The starting design is a 74-residue helical minibinder for which modelling finds no reliable placement on its target, a YbhB/YbcL family Raf kinase inhibitor-like protein. All structures and effects described here are computed from predictions of the complex, not measured.

Target sequence: MPNDPLHRLPDAAPFHLTSPDFADGAALPQSARGGGQGGEDRSPTLTWTGAPAATRSYVLTAYDPDAPTGSGFWHWAVRGIPASTTALPAGAGDPESGLLPEGAVTLHNDARATGFFGATPPAGHGTHRYFFTVTALDVESLDIPEGATPAMLGFLMLPHVIGRAQLMGTAINVAD

Starting binder sequence: GARERRMKYLFNEMFAIMQQQVAADMQRKLRQFLYEETGDPEVLRQIEAYTALTDELFAEMMVLLEEYKALLAQ

Predicted starting complex, target first:
């Protein structure tokens, strides 16, 4: 599969990530699109079940491997989600919402802001895939340098990953 | 100590491998776009070569990661 973000990641126990707002492989809700494409930059509702019993925290990311940057585009990255959290409401990616659980820390996305950046595929690029991934860790927290990018988070969490769940949504800009 | 020096070495080696994986994957993606435009079989062979390189780098990374995790658990 071209540009599969799970390709070349260490194996981890699979668990389940779903959303009432879209099915795996289906179009993202319009509210999750960028404002310039008729959306609200609103993160979807996310629910996960079946993480390993040893889970001490979660990392949540939203990643577009199809963005024409050479390294994709990180739309959202949150670390330190408590093991007791198994869902995030719609809009949790708004840094002013207060909807993330205590202890969770949002990294800057690739638009250099903290929070969820809505799907904004360029016109004429065809369909982009947006991978929401919840990664279960066997530690409560990671020692992460100030200002670490989502890619650096991915590297630093590698020794601690015990589970992974993924949900993929799509967006296309067919501007006339 | 020796354990800490080994872990630092492994971390640095894993970081270097990750950098090579990113570079190789970027080259593969560029050829993927070109192949979709041209259908050139030479470009397809280049895609296959970069795929093999990144698979080899991944195997190296896993060996180092397993040792790093073992030391971390001590």
């Amino acid at each position: 599969m071209p540009n599969d973000p799970l390709h070349r990641l260490p194996d981890a126990a699979p668990f389940h990530l779903t959303s009432p707002d879209f099915a795996d492989g289906a179009a993202l809700p319009q509210s999750a699109r960028g404002g310039g494409q008729g959306g609200e930059d609103r993160s979807p509702t996310l629910t996960w079940t079946g993480a390993p019993a040893a889970t001490r925290s979660y990392v949540l990311t939203a990643y577009d491997p199809d963005a024409p940057t050479g390294s994709g585009f990180w739309h959202w990255a949150v670390r330190g989600i408590p093991a007791s959290t198994t869902a995030l409401p719609a809009g949790a990616g708004d840094p002013e919402s207060g909807l993330l659980p205590e202890g969770a820390v949002t990294l800057h996305n690739d638009a250099r802001a903290t929070g969820f950046f809505g799907a904004t595929p360029p016109a004429g690029h065809g369909t982009h895939r947006y991978f929401f991934t919840v990664t279960a860790l066997d530690v409560e927290s990671l020692d992460i340098p100030e200002g670490a990018t989502p890619a650096m988070l991915g590297f630093l969490m590698l020794p601690h990953v015990i589970g992974r769940a993924q949900l993929m949504g799509t967006a296309i800009n067919v501007a006339d | 100590g020796a354990r800490e020096r080994r872990m630092k070495y492994l971390f640095n080696e894993m970081f270097a491998i990750m950098q090579q994986q990113v570079a190789a994957d970027m080259q593969r993606k560029l050829r993927q776009f070109l192949y979709e435009e041209t259908g050139d079989p030479e470009v397809l062979r280049q895609i296959e070569a970069y795929t093999a390189l990144t698979d080899e780098l991944f195997a190296e990374m896993m060996v180092l990661l397993e040792e790093y995790k073992a030391l971390l658990a001590q």

Each variant carries one edit to the binder and is compared with the parent, meaning the best design up to that point.

The edit M18->W, in the binder's first helix, gives a large predicted gain in binding. The starting design offers no dependable contacts for M18, but W18 lies against A151, M152 and F155 on a target helix. The broad indole ring probably covers this hydrophobic patch better than a slender, flexible methionine can, giving the binder a definite seat. This variant becomes the parent.

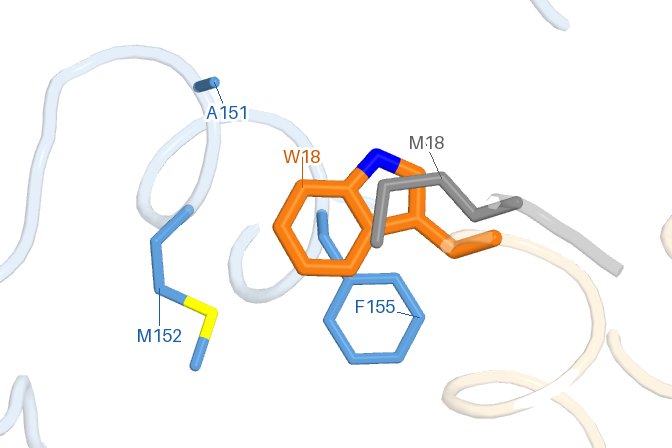
M18->W beside target A151, M152 and F155, with the old side chain in gray, the new one in orange and target residues in blue. Only one of the repeated predictions is pictured each time, with dashes for its possible hydrogen bonds; the discussion ignores those that don't recur across predictions.

With T54->L, in the second helix, predicted binding is much stronger. T54 forms a hydrogen bond to R8 in a target loop, whereas L54 rests against the same residue. Arginine has a hydrocarbon stem beneath its charged tip, and leucine may gain more from nonpolar packing than threonine does from its polar bond. Leucine also suits a helix better. Although binder F15 loses contact with target M152, the edit is carried forward.

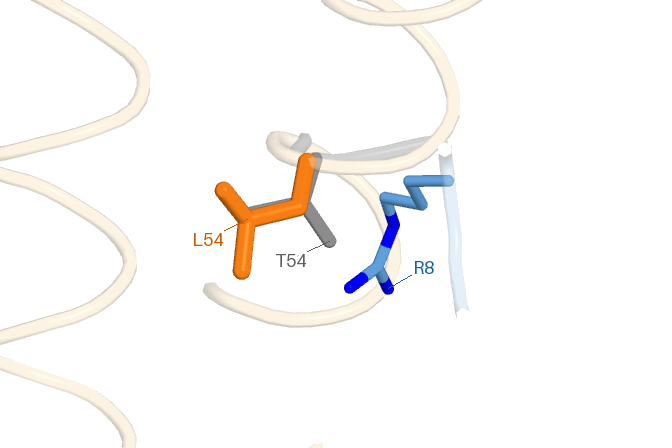
T54->L shown with target R8.

Near the end of the second helix, A73->R leaves predicted binding essentially unchanged. A73 has no consistent partner on the target, while R73 forms a salt bridge with target D138, and binder F15 regains its contact with target M152. A salt bridge at the edge of an interface competes with water, which may explain why this one adds so little. The parent keeps A73.

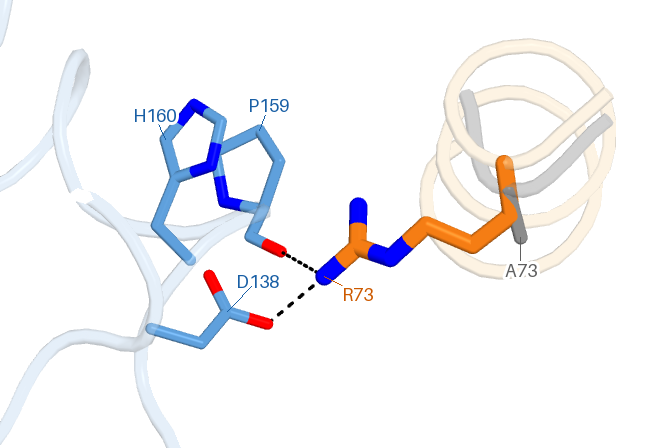
A73->R shown with target D138, P159 and H160.

The edit L54->I is predicted to impair binding severely. Both isomers lie against target R8, so the contacts alone do not explain the difference. Isoleucine, like the original threonine, branches at the beta carbon, and that shape may fit the helix or the space beside R8 less well. L54 stays.

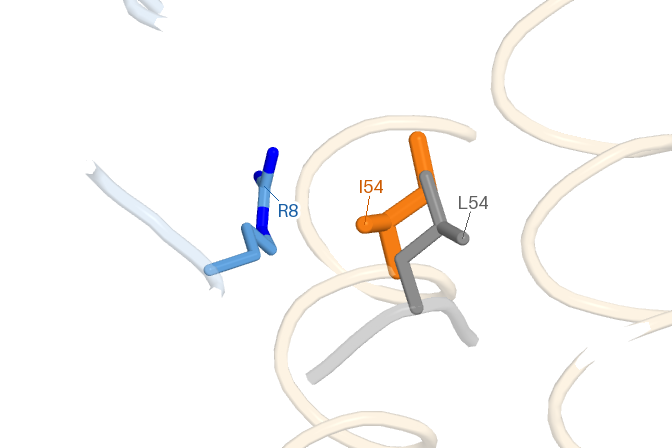
L54->I shown with target R8.

One helical turn earlier, T51->E is computed to be favorable. T51 only grazes target R8, whereas E51 forms a salt bridge with it as well as a hydrogen bond involving the backbone. Binder L30 also comes into contact with target G70. The likely source of the gain is a negative charge placed where it can pair with the arginine. E51 joins W18 and L54 in the parent.

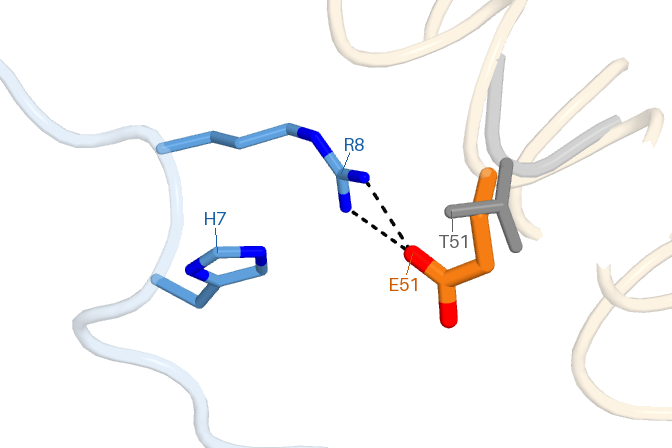
T51->E shown with target H7 and R8.

The variant L53->E is neutral for predicted binding. Although position 53 adjoins L54 on the second helix, neither leucine nor glutamate makes a lasting contact with the target from there. The change from nonpolar to charged therefore seems to fall outside the interface, and it is not adopted.

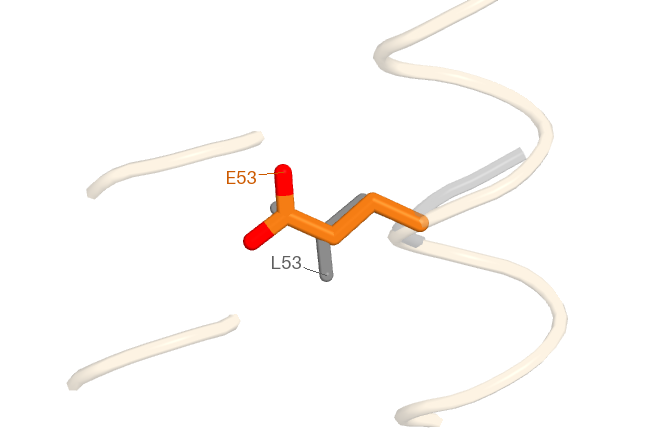
L53->E, with no target residue near enough to be drawn.

In the first helix, K29->T makes no appreciable difference to predicted binding. K29 lies against target N3 and G70 and donates a hydrogen bond to target Y63, while the shorter threonine reaches only G70. The lysine's additional interactions appear dispensable, perhaps because holding a flexible side chain still offsets their benefit. The parent retains K29.

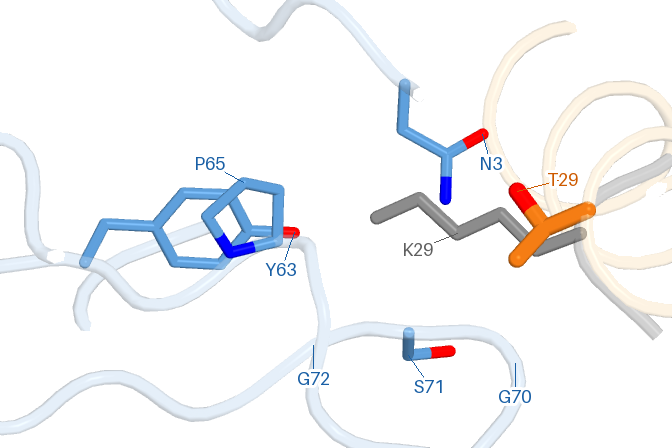
K29->T shown with target N3, Y63, P65, G70, S71 and G72.

A large predicted loss follows from K69->F, late in the second helix. K69 rests against target P159, but with phenylalanine the binder can no longer be placed reliably, so there are no new contacts to interpret. A rigid ring may fit poorly where a flexible lysine can lean on the proline and leave its charge in water. The edit is rejected.

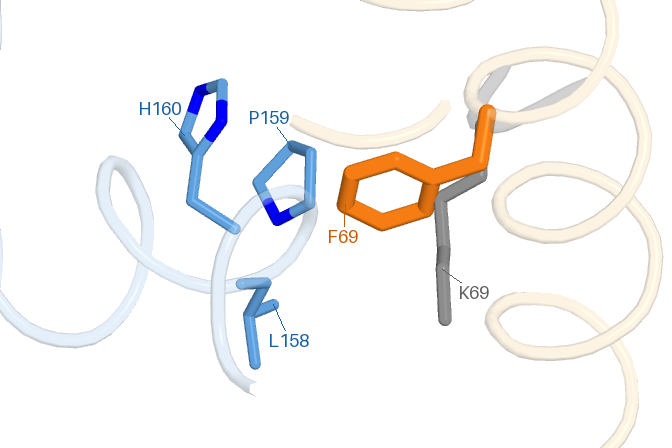
K69->F laid onto the parent's pose, with target L158, P159 and H160.

Shortening the acidic side chain with E51->D leaves predicted binding about level. D51 keeps both the salt bridge and the backbone hydrogen bond with target R8, which suggests that the carboxylate matters more here than its exact reach. The hydrogen bond from binder K29 to target Y63 disappears, again without evident cost. E51 remains in the parent.

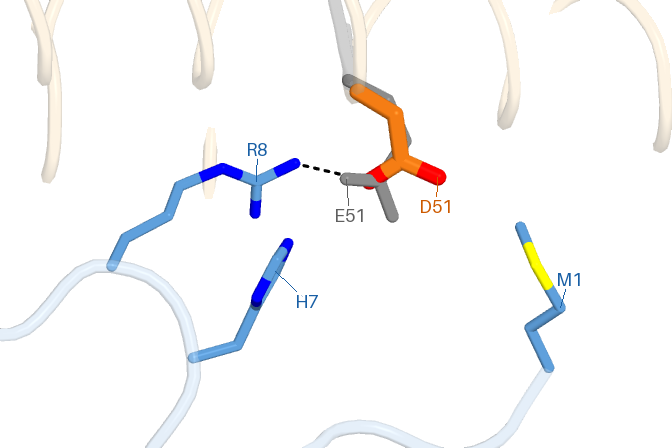
E51->D shown with target M1, H7 and R8.

The edit L54->F is computed to be strongly unfavorable. Like leucine, phenylalanine lies against target R8, but contacts change along the first helix. Binder M26 leaves target G70, and target N3 loses both its hydrogen bond with binder R28 and its packing with binder K29. The return of binder F15 to target M152 does not compensate. The larger ring plausibly disturbs how the binder meets the target loops. Taken with threonine and isoleucine, this points to a site that needs leucine's particular size and shape, and L54 is kept.

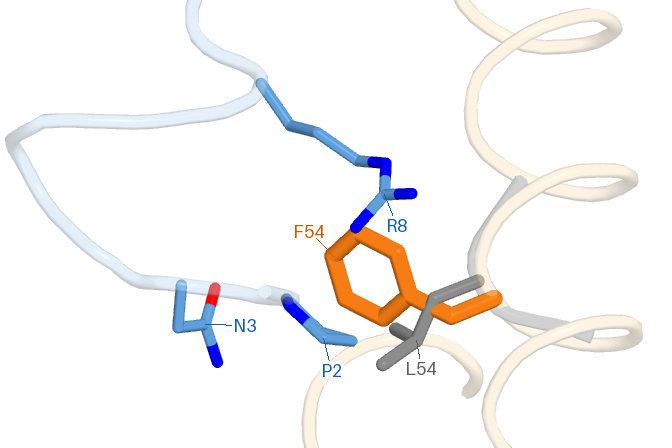
L54->F shown with target P2, N3 and R8.

Predicted binding hardly moves with L30->T in the first helix. L30 sits against target G70, which the smaller threonine only brushes, and binder L65 loses its contact with target P10. Neither contact seems essential, but the edit offers no advantage and is set aside.

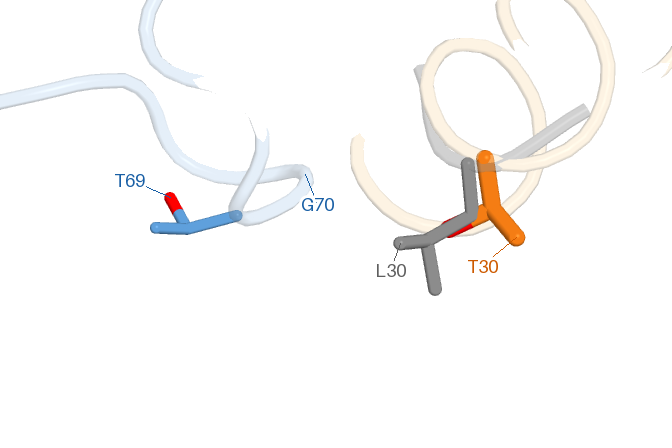
L30->T shown with target T69 and G70.

A turn away on the same helix, M26->E yields neither a predicted gain nor a loss. Glutamate preserves methionine's packing against target G70 and adds a hydrogen bond to target S71. The cost of partly removing water from the carboxylate may cancel the value of that bond. M26 is retained.

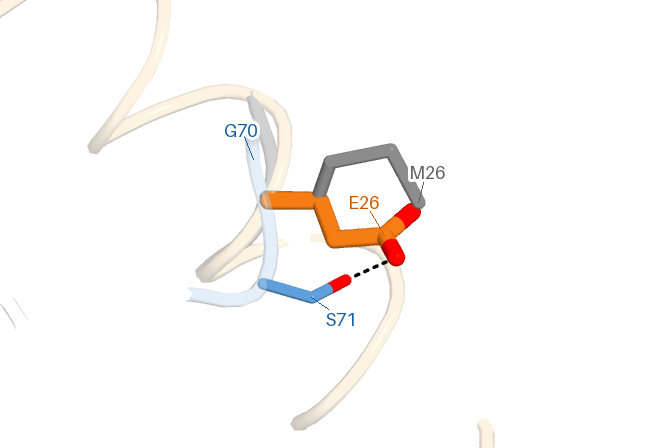
M26->E shown with target G70 and S71.

The edit Y68->F, in the second helix, is computed to be neutral. Either ring lies against target P159, a common pairing between aromatic side chains and proline. The tyrosine hydroxyl apparently contributes little, and the parent is left as it is.

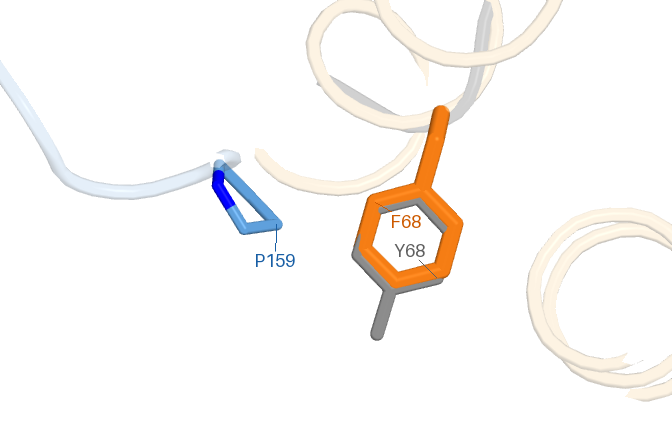
Y68->F shown with target P159.

For L30->M, predicted binding is about the same as the parent's. Methionine makes only a glancing contact with target G70, where leucine sits more closely. As threonine behaves similarly, this position appears tolerant of changes in both size and polarity. L30 stays.

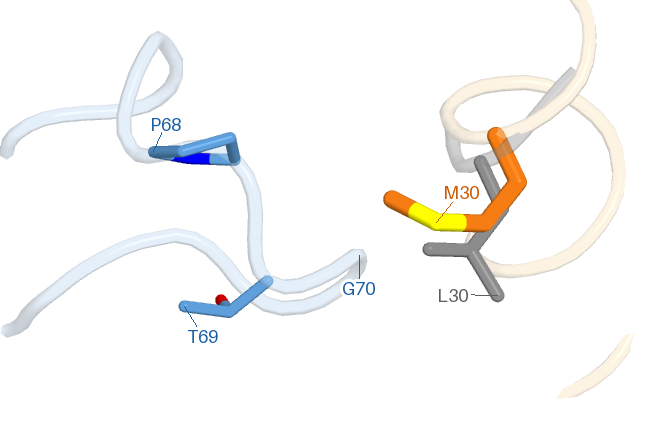
L30->M shown with target P68, T69 and G70.

In the second helix, D55->L is predicted to diminish binding sharply. D55 forms a salt bridge with target R8, and the leucine variant has no dependable placement on the target. Loss of the charge pair is the most likely cause. Leucine suits neighbouring position 54, but it cannot supply the negative charge that position 55 presents to the same arginine. The edit is not kept.

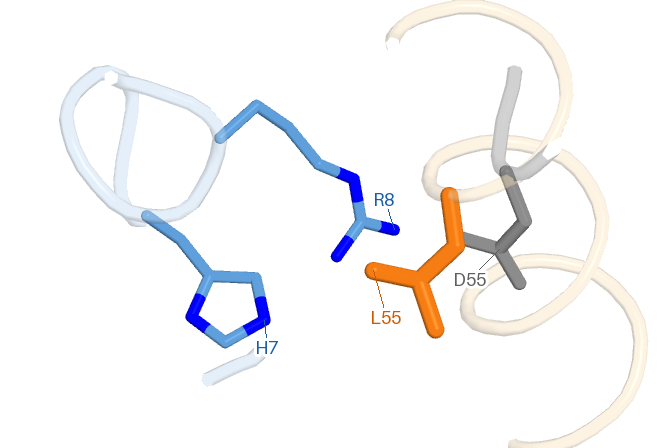
D55->L shown with target H7 and R8.

The best design overall combines M18->W, T54->L and T51->E. Its predicted binding is much stronger than that of the starting design, and its interface is modelled with confidence.

Final binder sequence: GARERRMKYLFNEMFAIWQQQVAADMQRKLRQFLYEETGDPEVLRQIEAYEALLDELFAEMMVLLEEYKALLAQ

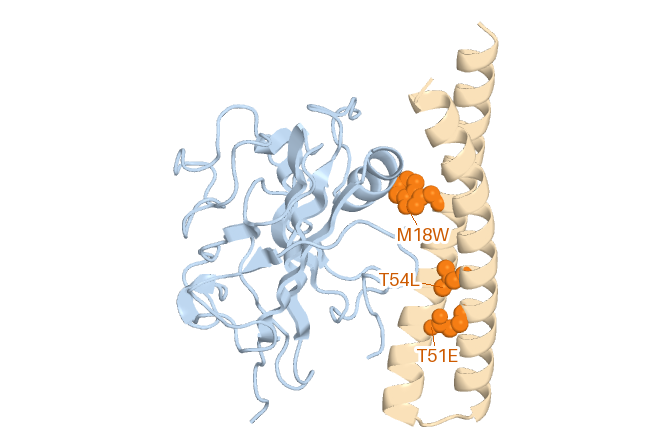
The whole final complex, with the target in pale blue, the binder in pale orange and the side chains that differ from the start as orange spheres.

The predictions favor a binder that engages both the target's hydrophobic helical patch and its loop residue R8. At the patch formed by target A151, M152 and F155, they prefer the large aromatic W18 to methionine, with binder F11, M14, F15 and M61 also gathered around F155. At R8, they favor leucine at binder position 54, flanked by glutamate or aspartate at 51 and aspartate at 55. Binder F58, M62 and L65 extend the nonpolar face across target L9, P10, L158 and P159, although no variant tests their contribution. Beside target P159, either tyrosine or phenylalanine serves at binder position 68, while lysine is preferred to phenylalanine at 69.

The binder residues to avoid are threonine, isoleucine and phenylalanine at 54, leucine in place of the acid at 55, and phenylalanine at 69. Positions 26, 29, 30, 53 and 73 tolerate the edits tried, and extra polar bonds from 26 or 73 bring no predicted benefit. What the predictions reward is broad aromatic cover of the hydrophobic patch, together with well-fitted packing and negative charge around target R8.